Nanobody variants against a DUF47 family protein

The target is a DUF47 family protein from unclassified Methanomassiliicoccales.

Target sequence: MGLLDRFRGKEAARPEEELRRLVLQVMEVLRETEEIMDDLPPELRQGARRSFDESVGESIGDCRKRLEKMERKLLAGDLKDIPRPELAGLRERMSRLDDHMIRSYLSAMKLTGDRGGKKAIRASARRRADQVEELLKALERVTR

Starting nanobody (the binder), numbered sequentially like the target: EVQLVESGGGLVQAGGSLRLSCVASGIDLEKSFIAWYRQPPGNERDWVATIFRDKAYYADSVKGRFTVSRDNAKNTLYLQMNSLEPEDTATYYCWDFFDDIWGQGTLVTVSS

Modelled complex:
């Protein structure tokens, strides 16, 4: 029925709005990651933060601030008006965050295979990894 | 139904090589987090190697000797094992982290 009128489907999102949506998703990933770190026993907490800093190249707080700044710029104006070094810088952080997420999963795998009913936790890990990858791919498209 | 099937194990002399296969059905290996583990006789399972997206990762004990790869068209994960040593003797498994599915395992015996 409505399918036959689909030659002009719903309007495509602006590039800025699509990229902003992906930035917001990764900001939530980082918020969740910070909560997990803060819930760790004290003897593990500093190690987890150090691992993030070394892998990603800035603190998790600074990484969130970078995303917040980009989000505000995408809301306020056109993508072409955002400095290329700023987009490239965010791309570099997201590339290192993506690698860090993979290495964190490897650390969990080294503790032996997780057994039993933690399917929701594993599904959440898959979703977070996918969200980081989606933003990284979007940044790669707009920077080259 | 998700299923992982390993093959390629056998008896090999030290210094030799083997290639293991893990054929998957019911999942897309390209989007999965699949790993090779091994269980030496009387011991717990140890992580060996994994590939995720297009990056490969290895346990320190096998770096430089083992290579993991994926053929997406065949939905198959491979483990190429070179310069085998008696301590590599184990049952080798592939494991899907996201779905928590193990294969049946394939036995590798390395004689001195």
């Amino acid at each position: 029925m409505g399918l036959l009128d689909r030659f002009r489907g719903k309007e495509a999102a602006r590039p800025e709005e699509e990229l902003r949506r992906l930035v917001l998703q990764v900001m939530e990933v980082l918020r969740e990651t910070e909560e997990i770190m803060d819930d760790l026993p004290p003897e593990l907490r500093q190690g987890a933060r150090r691992s993030f800093d070394e892998s990603v190249g800035e603190s998790i707080g600074d990484c969130r601030k970078r995303l917040e700044k980009m989000e505000r710029k995408l809301l306020a104006g056109d993508l072409k008006d955002i400095p290329r070094p700023e987009l490239a810088g965010l791309r570099e952080r997201m590339s290192r965050l993506d690698d860090h997420m993979i290495r964190s999963y490897l650390s969990a795998m080294k503790l032996t295979g997780d057994r039993g009913g933690k399917k929701a936790i594993r599904a959440s890990a898959r979703r977070r990894a996918d969200q980081v990858e989606e933003l990284l791919k979007a940044l790669e498209r707009v920077t080259r | 139904e998700v299923q992982l099937v390993e093959s390629g194990g056998g008896l090999v002399q030290a210094g030799g090589s083997l290639r293991l296969s893990c054929v998957a059905s019911g999942i897309d290996l390209e989007k999965s987090f699949i790993a090779w583990y091994r269980q030496p006789p009387g011991n717990e399972r140890d992580w060996v190697a994994t590939i995720f997206r297009d990056k490969a990762y290895y346990a320190d004990s096998v770096k430089g000797r083992f290579t993991v790869s994926r053929d997406n068209a065949k939905n198959t994960l491979y483990l190429q094992m070179n310069s085998l040593e008696p301590e590599d003797t184990a049952t080798y498994y592939c494991w899907d982290f996201f779905d928590d599915i193990w294969g049946q395992g394939t036995l590798v015996t390395v004689s001195s």

Every structure here, and every rise or fall in affinity, is computed rather than measured.

Q: Is the variant with Phe33 to Met, Phe52 to Ser and Asp99 to Asn predicted to retain less affinity than the reference, here the starting nanobody?

A: Yes, it retains less, and has no reliable pose. In the reference, Phe33 (CDR1) rests against the target's Tyr105, Leu106 and Met109, and Phe52 (CDR2) against its Ile102, while binder Asp99 (CDR3) only grazes target Arg126. Removing both rings may leave this hydrophobic helical surface poorly covered.

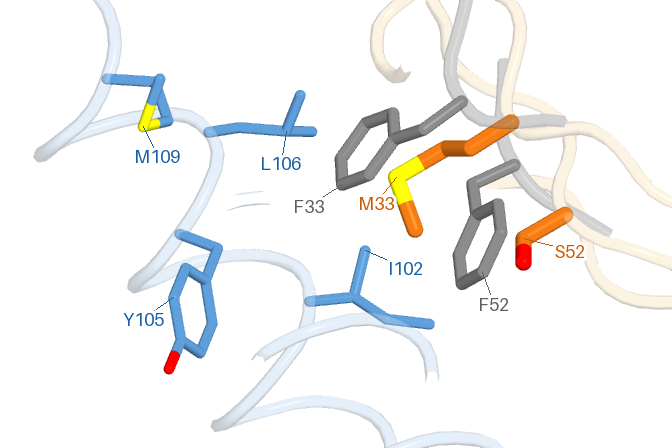
Phe33 to Met and Phe52 to Ser near target Ile102, Tyr105, Leu106 and Met109, with old side chains gray, new ones orange and target residues blue. In every panel, a dashed line is a polar contact in that particular model; the text goes by what most predictions agree on, which may be fewer bonds.

Q: What is the predicted binding consequence of Tyr57 to Leu, Phe98 to Tyr and Asp99 to Gly?

A: Decline. The reference's Tyr57 (CDR2) covers target Ile102 and Leu106, and its Phe98 (CDR3) lies on target Ala125 and Arg126. Glycine could loosen CDR3, but the variant cannot be placed with confidence and the cause stays open.

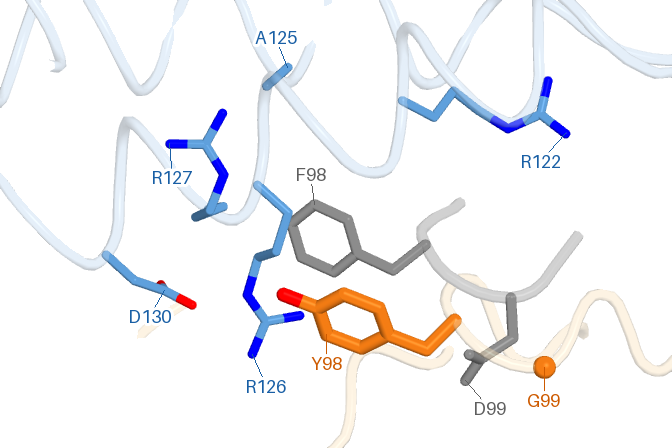
Phe98 to Tyr and Asp99 to Gly near target Arg122, Ala125 and Arg126.

Q: How do Phe33 to Lys, Phe52 to Met and Phe97 to Tyr change predicted affinity?

A: They probably lower it, leaving the pose uncertain. The reference's Phe97 (CDR3) sits against target Met109 and Arg122, with a backbone hydrogen bond to the latter. Tyrosine adds a hydroxyl there, and Lys33 brings charge to a hydrophobic patch; either could be costly.

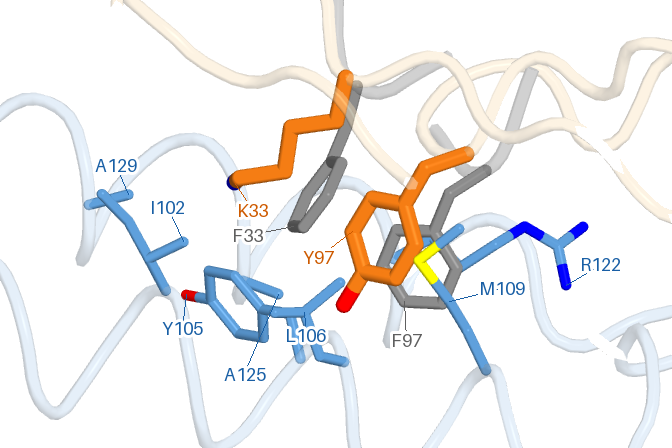
Phe97 to Tyr and Phe33 to Lys, overlaid on the reference pose near target Tyr105, Leu106, Met109 and Arg122.

Q: Is the variant with Phe52 to Leu, Tyr57 to Leu and Phe97 to Tyr expected to retain less affinity than the reference?

A: Yes, it retains less. The leucines keep CDR2 hydrophobic but shrink the side chains that met target Ile102 and Leu106, while Tyr97 adds a polar tip where the ring met target Met109. No dependable pose emerges to show which matters.

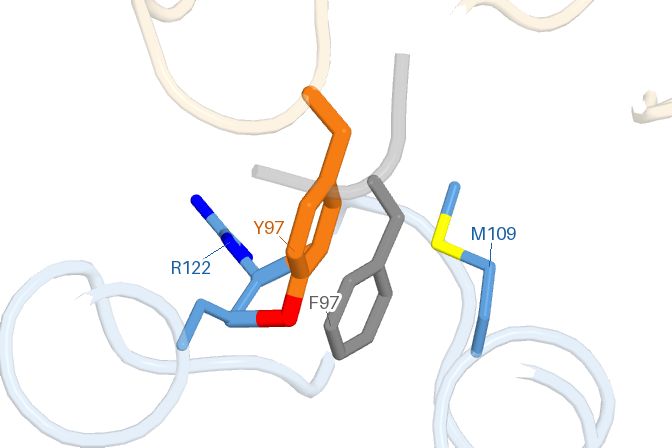
Phe97 to Tyr beside target Met109 and Arg122.

Q: What verdict describes the modelled effect on binding of Thr50 to Glu, Arg53 to Asn and Tyr57 to Asn?

A: Decline, with no settled pose. In the reference's CDR2, Thr50 touches target Leu106, and Arg53 forms salt bridges with target Asp98 and Glu133 and a hydrogen bond to the Ala129 backbone. Asn53 gives up that charge pairing, and Glu50 and Asn57 plausibly suit the hydrophobic patch poorly.

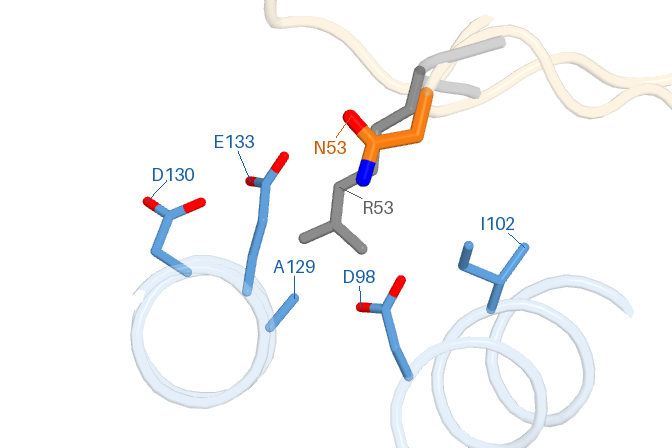
Arg53 to Asn, overlaid on the reference pose near target Asp98, Ala129 and Glu133.

Q: How do Arg53 to Lys, Tyr57 to Leu and Asp100 to Glu change computed affinity?

A: They probably lower it, and the model finds no convincing placement. Every charge is preserved, including that of binder Asp100 (CDR3), which pairs with target Arg122 in the reference. Reach and shape may matter as well as charge, though the lost Tyr57 ring could also be responsible.

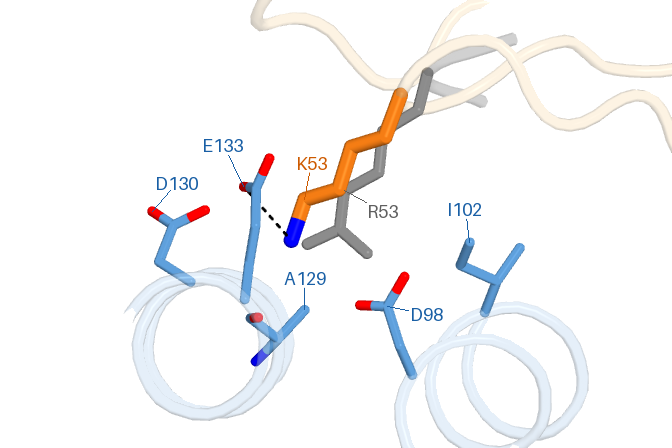
Arg53 to Lys near target Asp98, Ala129 and Glu133.

Q: Is the variant with Phe97 to Asn, Phe98 to Trp and Asp99 to Trp predicted to retain less affinity than the reference?

A: Yes, it retains less, and its position is unresolved. Asn97 removes the ring that lay on target Met109 and Arg122, and adjacent tryptophans may be too bulky for CDR3 to settle against target Ala125 and Arg126. The starting nanobody is still the reference.

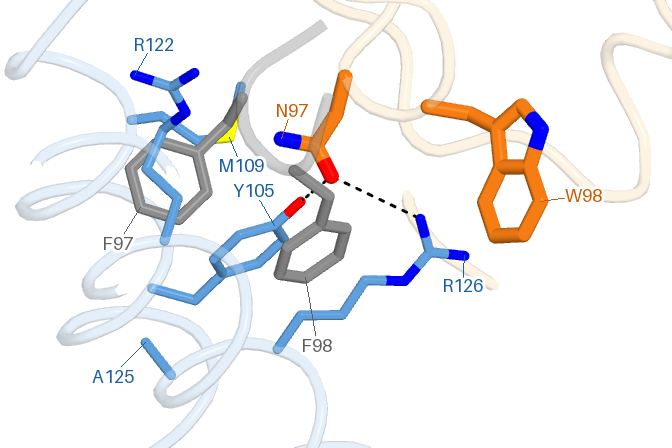
Phe97 to Asn and Phe98 to Trp near target Met109, Arg122, Ala125 and Arg126.

Q: What is the predicted binding consequence of Phe52 to Leu, Tyr57 to Leu and Phe97 to Leu?

A: Improvement, and this variant becomes the reference. The pose shifts: Leu52 stays on target Ile102, Leu57 meets Ile102 and Arg103 instead of Ile102 and Leu106, and Leu97 keeps Arg122 but loses Met109 and the backbone hydrogen bond. Binder Thr50 gains target Ile102 and binder Phe98 gains Ala129. Binder Phe33 leaves target Met109, framework Tyr37 loses its hydrogen bond to that residue, and framework Trp47 leaves target Lys110.

The earlier variant with the same CDR2 leucines and Tyr97 fared worse, so in this setting leucine is favored over tyrosine at 97, perhaps because it is smaller and wholly nonpolar.

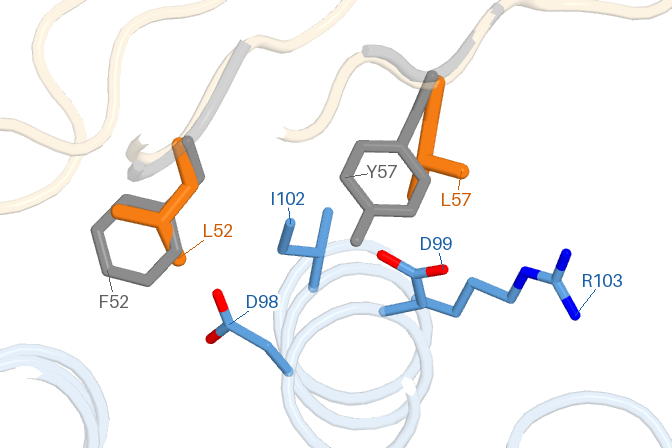
Tyr57 to Leu and Phe52 to Leu near target Ile102 and Arg103, with the old binder overlaid on the new pose.

Q: How do Lys55 to Arg, Phe98 to Tyr and Asp99 to Glu change predicted affinity?

A: They probably raise it greatly, and all are carried into the new reference. Lys55 (CDR2) touched target Asp99; Arg55 forms a salt bridge with it and lies against target Asp98, despite coming near the like charge of target Arg96. Tyr98 keeps target Ala125 and Arg126, loses Ala129 and adds a backbone hydrogen bond to Arg122. Glu99 preserves the salt bridge to target Arg126 that binder Asp99 had acquired in the shifted pose.

Binder Phe33, Trp95 and Leu97 also pick up target Met101, Leu106 and Tyr105, respectively. Better charge pairing and packing may both contribute, but no change is isolated.

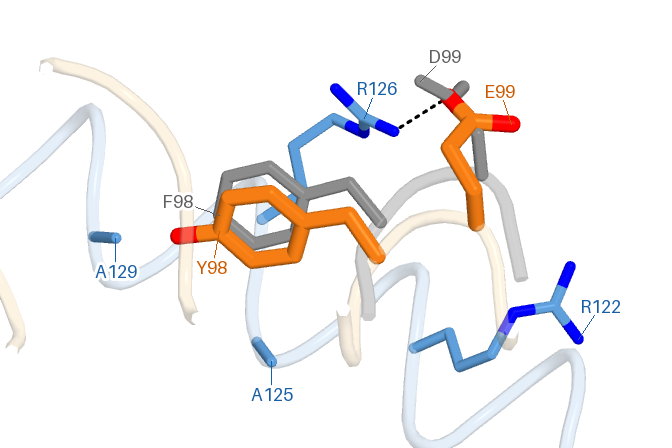
Phe98 to Tyr and Asp99 to Glu near target Arg122, Ala125, Arg126 and Ala129.

Q: Is the variant with Ile34 to Met, Asp54 to Ser and Ala56 to Lys expected to retain less affinity than the reference?

A: No, it holds more, and takes over as the reference. Positions 34 (CDR1) and 56 (CDR2) make no steady target contact before or after. Asp54 (CDR2) made none either, but Ser54 hydrogen-bonds to target Glu133, and shedding a negative charge near that acid may help.

Binder Phe33 trades target Met101 for Ala129, Trp47 gains target Arg103 and Arg53 gains target Asp130, while Thr50 and Leu52 lose target Ile102 and Asp98, respectively. Binder Arg55 now pairs with target Asp98, Asp130 and Glu133.

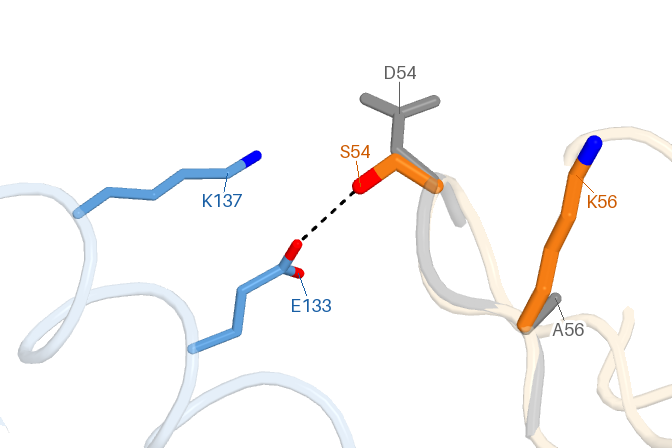
Asp54 to Ser and Ala56 to Lys near target Glu133 and Lys137, with the old binder overlaid on the new pose.

Q: What verdict describes the modelled effect on binding of Leu57 to Arg, Glu99 to Leu and Asp100 to Asn?

A: Decline, a steep one, with no trustworthy pose. Leu57 lay on the target's Asp99, Ile102 and Arg103, the last of which could repel an arginine. The other changes strip from CDR3 the negative charges beside target Arg126 and Arg122.

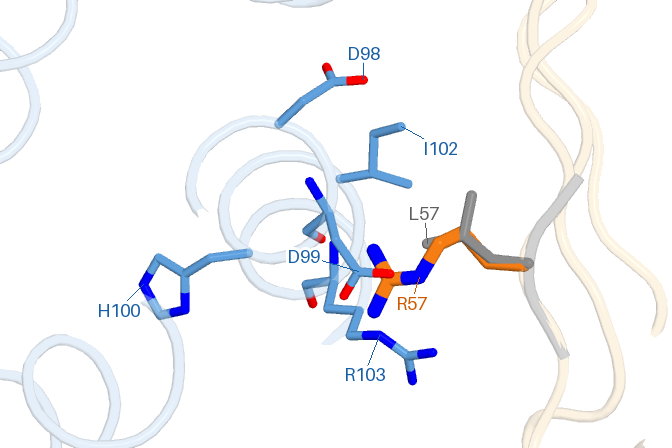
Leu57 to Arg, overlaid on the reference pose near target Asp99, Ile102 and Arg103.

Q: How do Leu52 to Phe, Tyr98 to Asn and Asp100 to Thr change computed affinity?

A: They probably lower it sharply, and the pose becomes doubtful. Asn98 lacks the ring that covered target Ala125 and Arg126, and Thr100 removes an acid that touched target Met109 and Arg122. Phe52 restores the original residue by target Ile102, which may no longer fit the shifted interface.

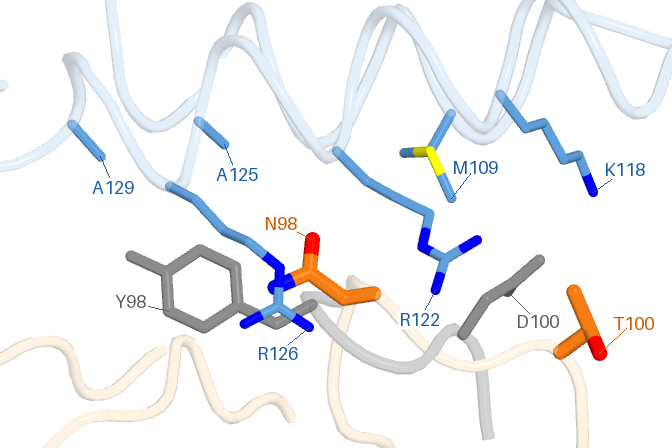
Tyr98 to Asn and Asp100 to Thr, overlaid on the reference pose near target Met109, Arg122, Ala125 and Arg126.

Q: Is the variant with Arg55 to Lys, Leu97 to Phe and Glu99 to Asp predicted to retain less affinity than the reference?

A: Yes, far less, although each change restores a starting residue. Lys55 pairs with target Asp98 and Asp99 but lacks arginine's salt bridges to Asp130 and Glu133 and its hydrogen bond to the Ala129 backbone. The shorter binder Asp99 loses target Arg126. Phe97 adds target Ala125 to Tyr105, Met109 and Arg122, yet binder Phe33 loses target Tyr105 and Ala129, and Leu57 loses target Arg103. The longer charged side chains seem to suit this pose better, though Phe97 may share the blame.

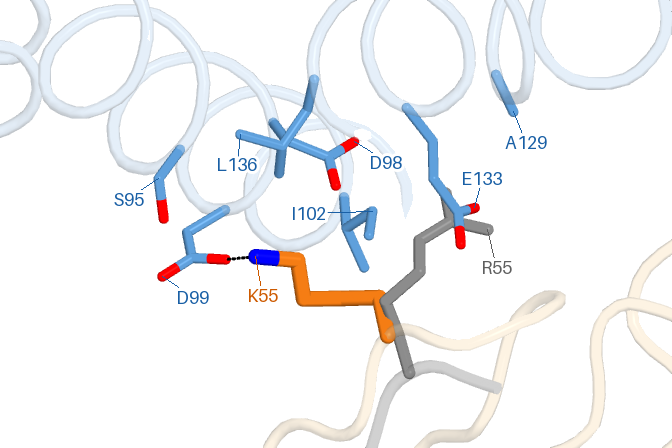
Arg55 to Lys near target Asp98, Asp99, Ala129 and Glu133.

Q: What is the predicted binding consequence of Phe33 to Leu, Leu52 to Gly and Leu57 to Arg?

A: Decline, and a large one, with no clear binding position. All three original residues meet target Ile102, and Phe33 also spans Tyr105, Leu106 and Ala129. Shrinking two and charging the third probably dismantles this hydrophobic cluster.

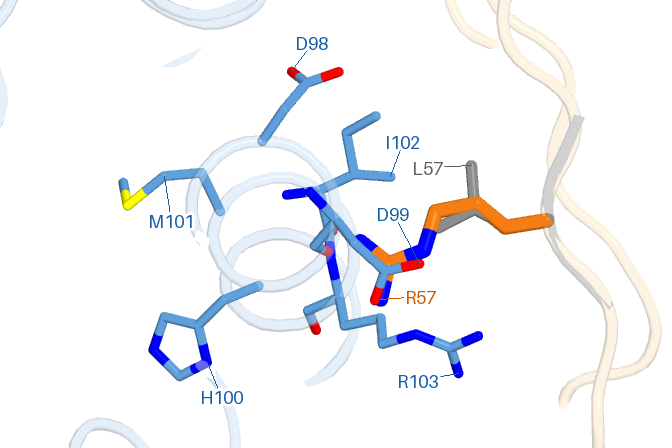
Leu57 to Arg, overlaid on the reference pose near target Asp99, Ile102 and Arg103.

Q: How do Arg53 to His, Arg55 to Tyr and Leu57 to Tyr change predicted affinity?

A: They probably lower it greatly, and no credible pose results. Arg53 pairs with target Asp130 in the reference, and Arg55 with Asp98, Asp130 and Glu133. Largely neutral rings are unlikely to replace these salt bridges, and Tyr57 may crowd target Ile102 and Arg103.

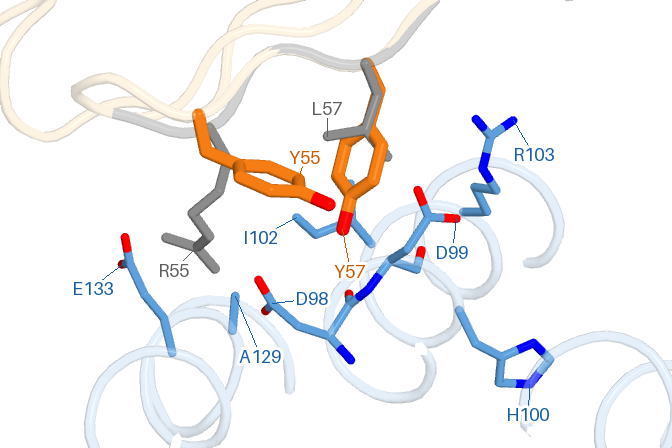
Arg55 to Tyr and Leu57 to Tyr, overlaid on the reference pose near target Asp98, Ile102, Arg103 and Glu133.

The best design overall is the reference that added Met34, Ser54 and Lys56. It has a confidently modelled interface and is predicted to bind far better than the starting nanobody.

Final sequence: EVQLVESGGGLVQAGGSLRLSCVASGIDLEKSFMAWYRQPPGNERDWVATILRSRKLYADSVKGRFTVSRDNAKNTLYLQMNSLEPEDTATYYCWDLYEDIWGQGTLVTVSS

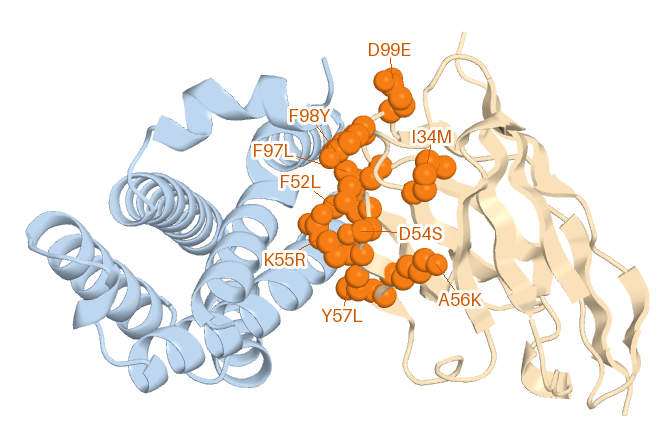
The final complex, with the target pale blue, the binder pale orange and side chains that differ from the start as orange spheres.

The predictions favor hydrophobic cover for the target's Ile102, Tyr105, Leu106 and Met109, supplied by a ring at binder position 33, compact leucines at 52, 57 and 97, and the unchanged Trp47 and Trp95. For the target's acidic Asp98, Asp130 and Glu133, they favor arginines at binder positions 53 and 55 and a small hydrogen-bonding residue at 54. For its basic Arg122 and Arg126, they favor an aromatic residue at binder position 98, glutamate at 99 and aspartate at 100.

They disfavor charged or small polar residues in the hydrophobic cluster, tyrosine at 97, and neutralizing the charges of CDR2 or CDR3. Even swaps that preserve charge deserve caution when they shorten its reach. Because the changes came in groups, most of these preferences are inferences about combinations.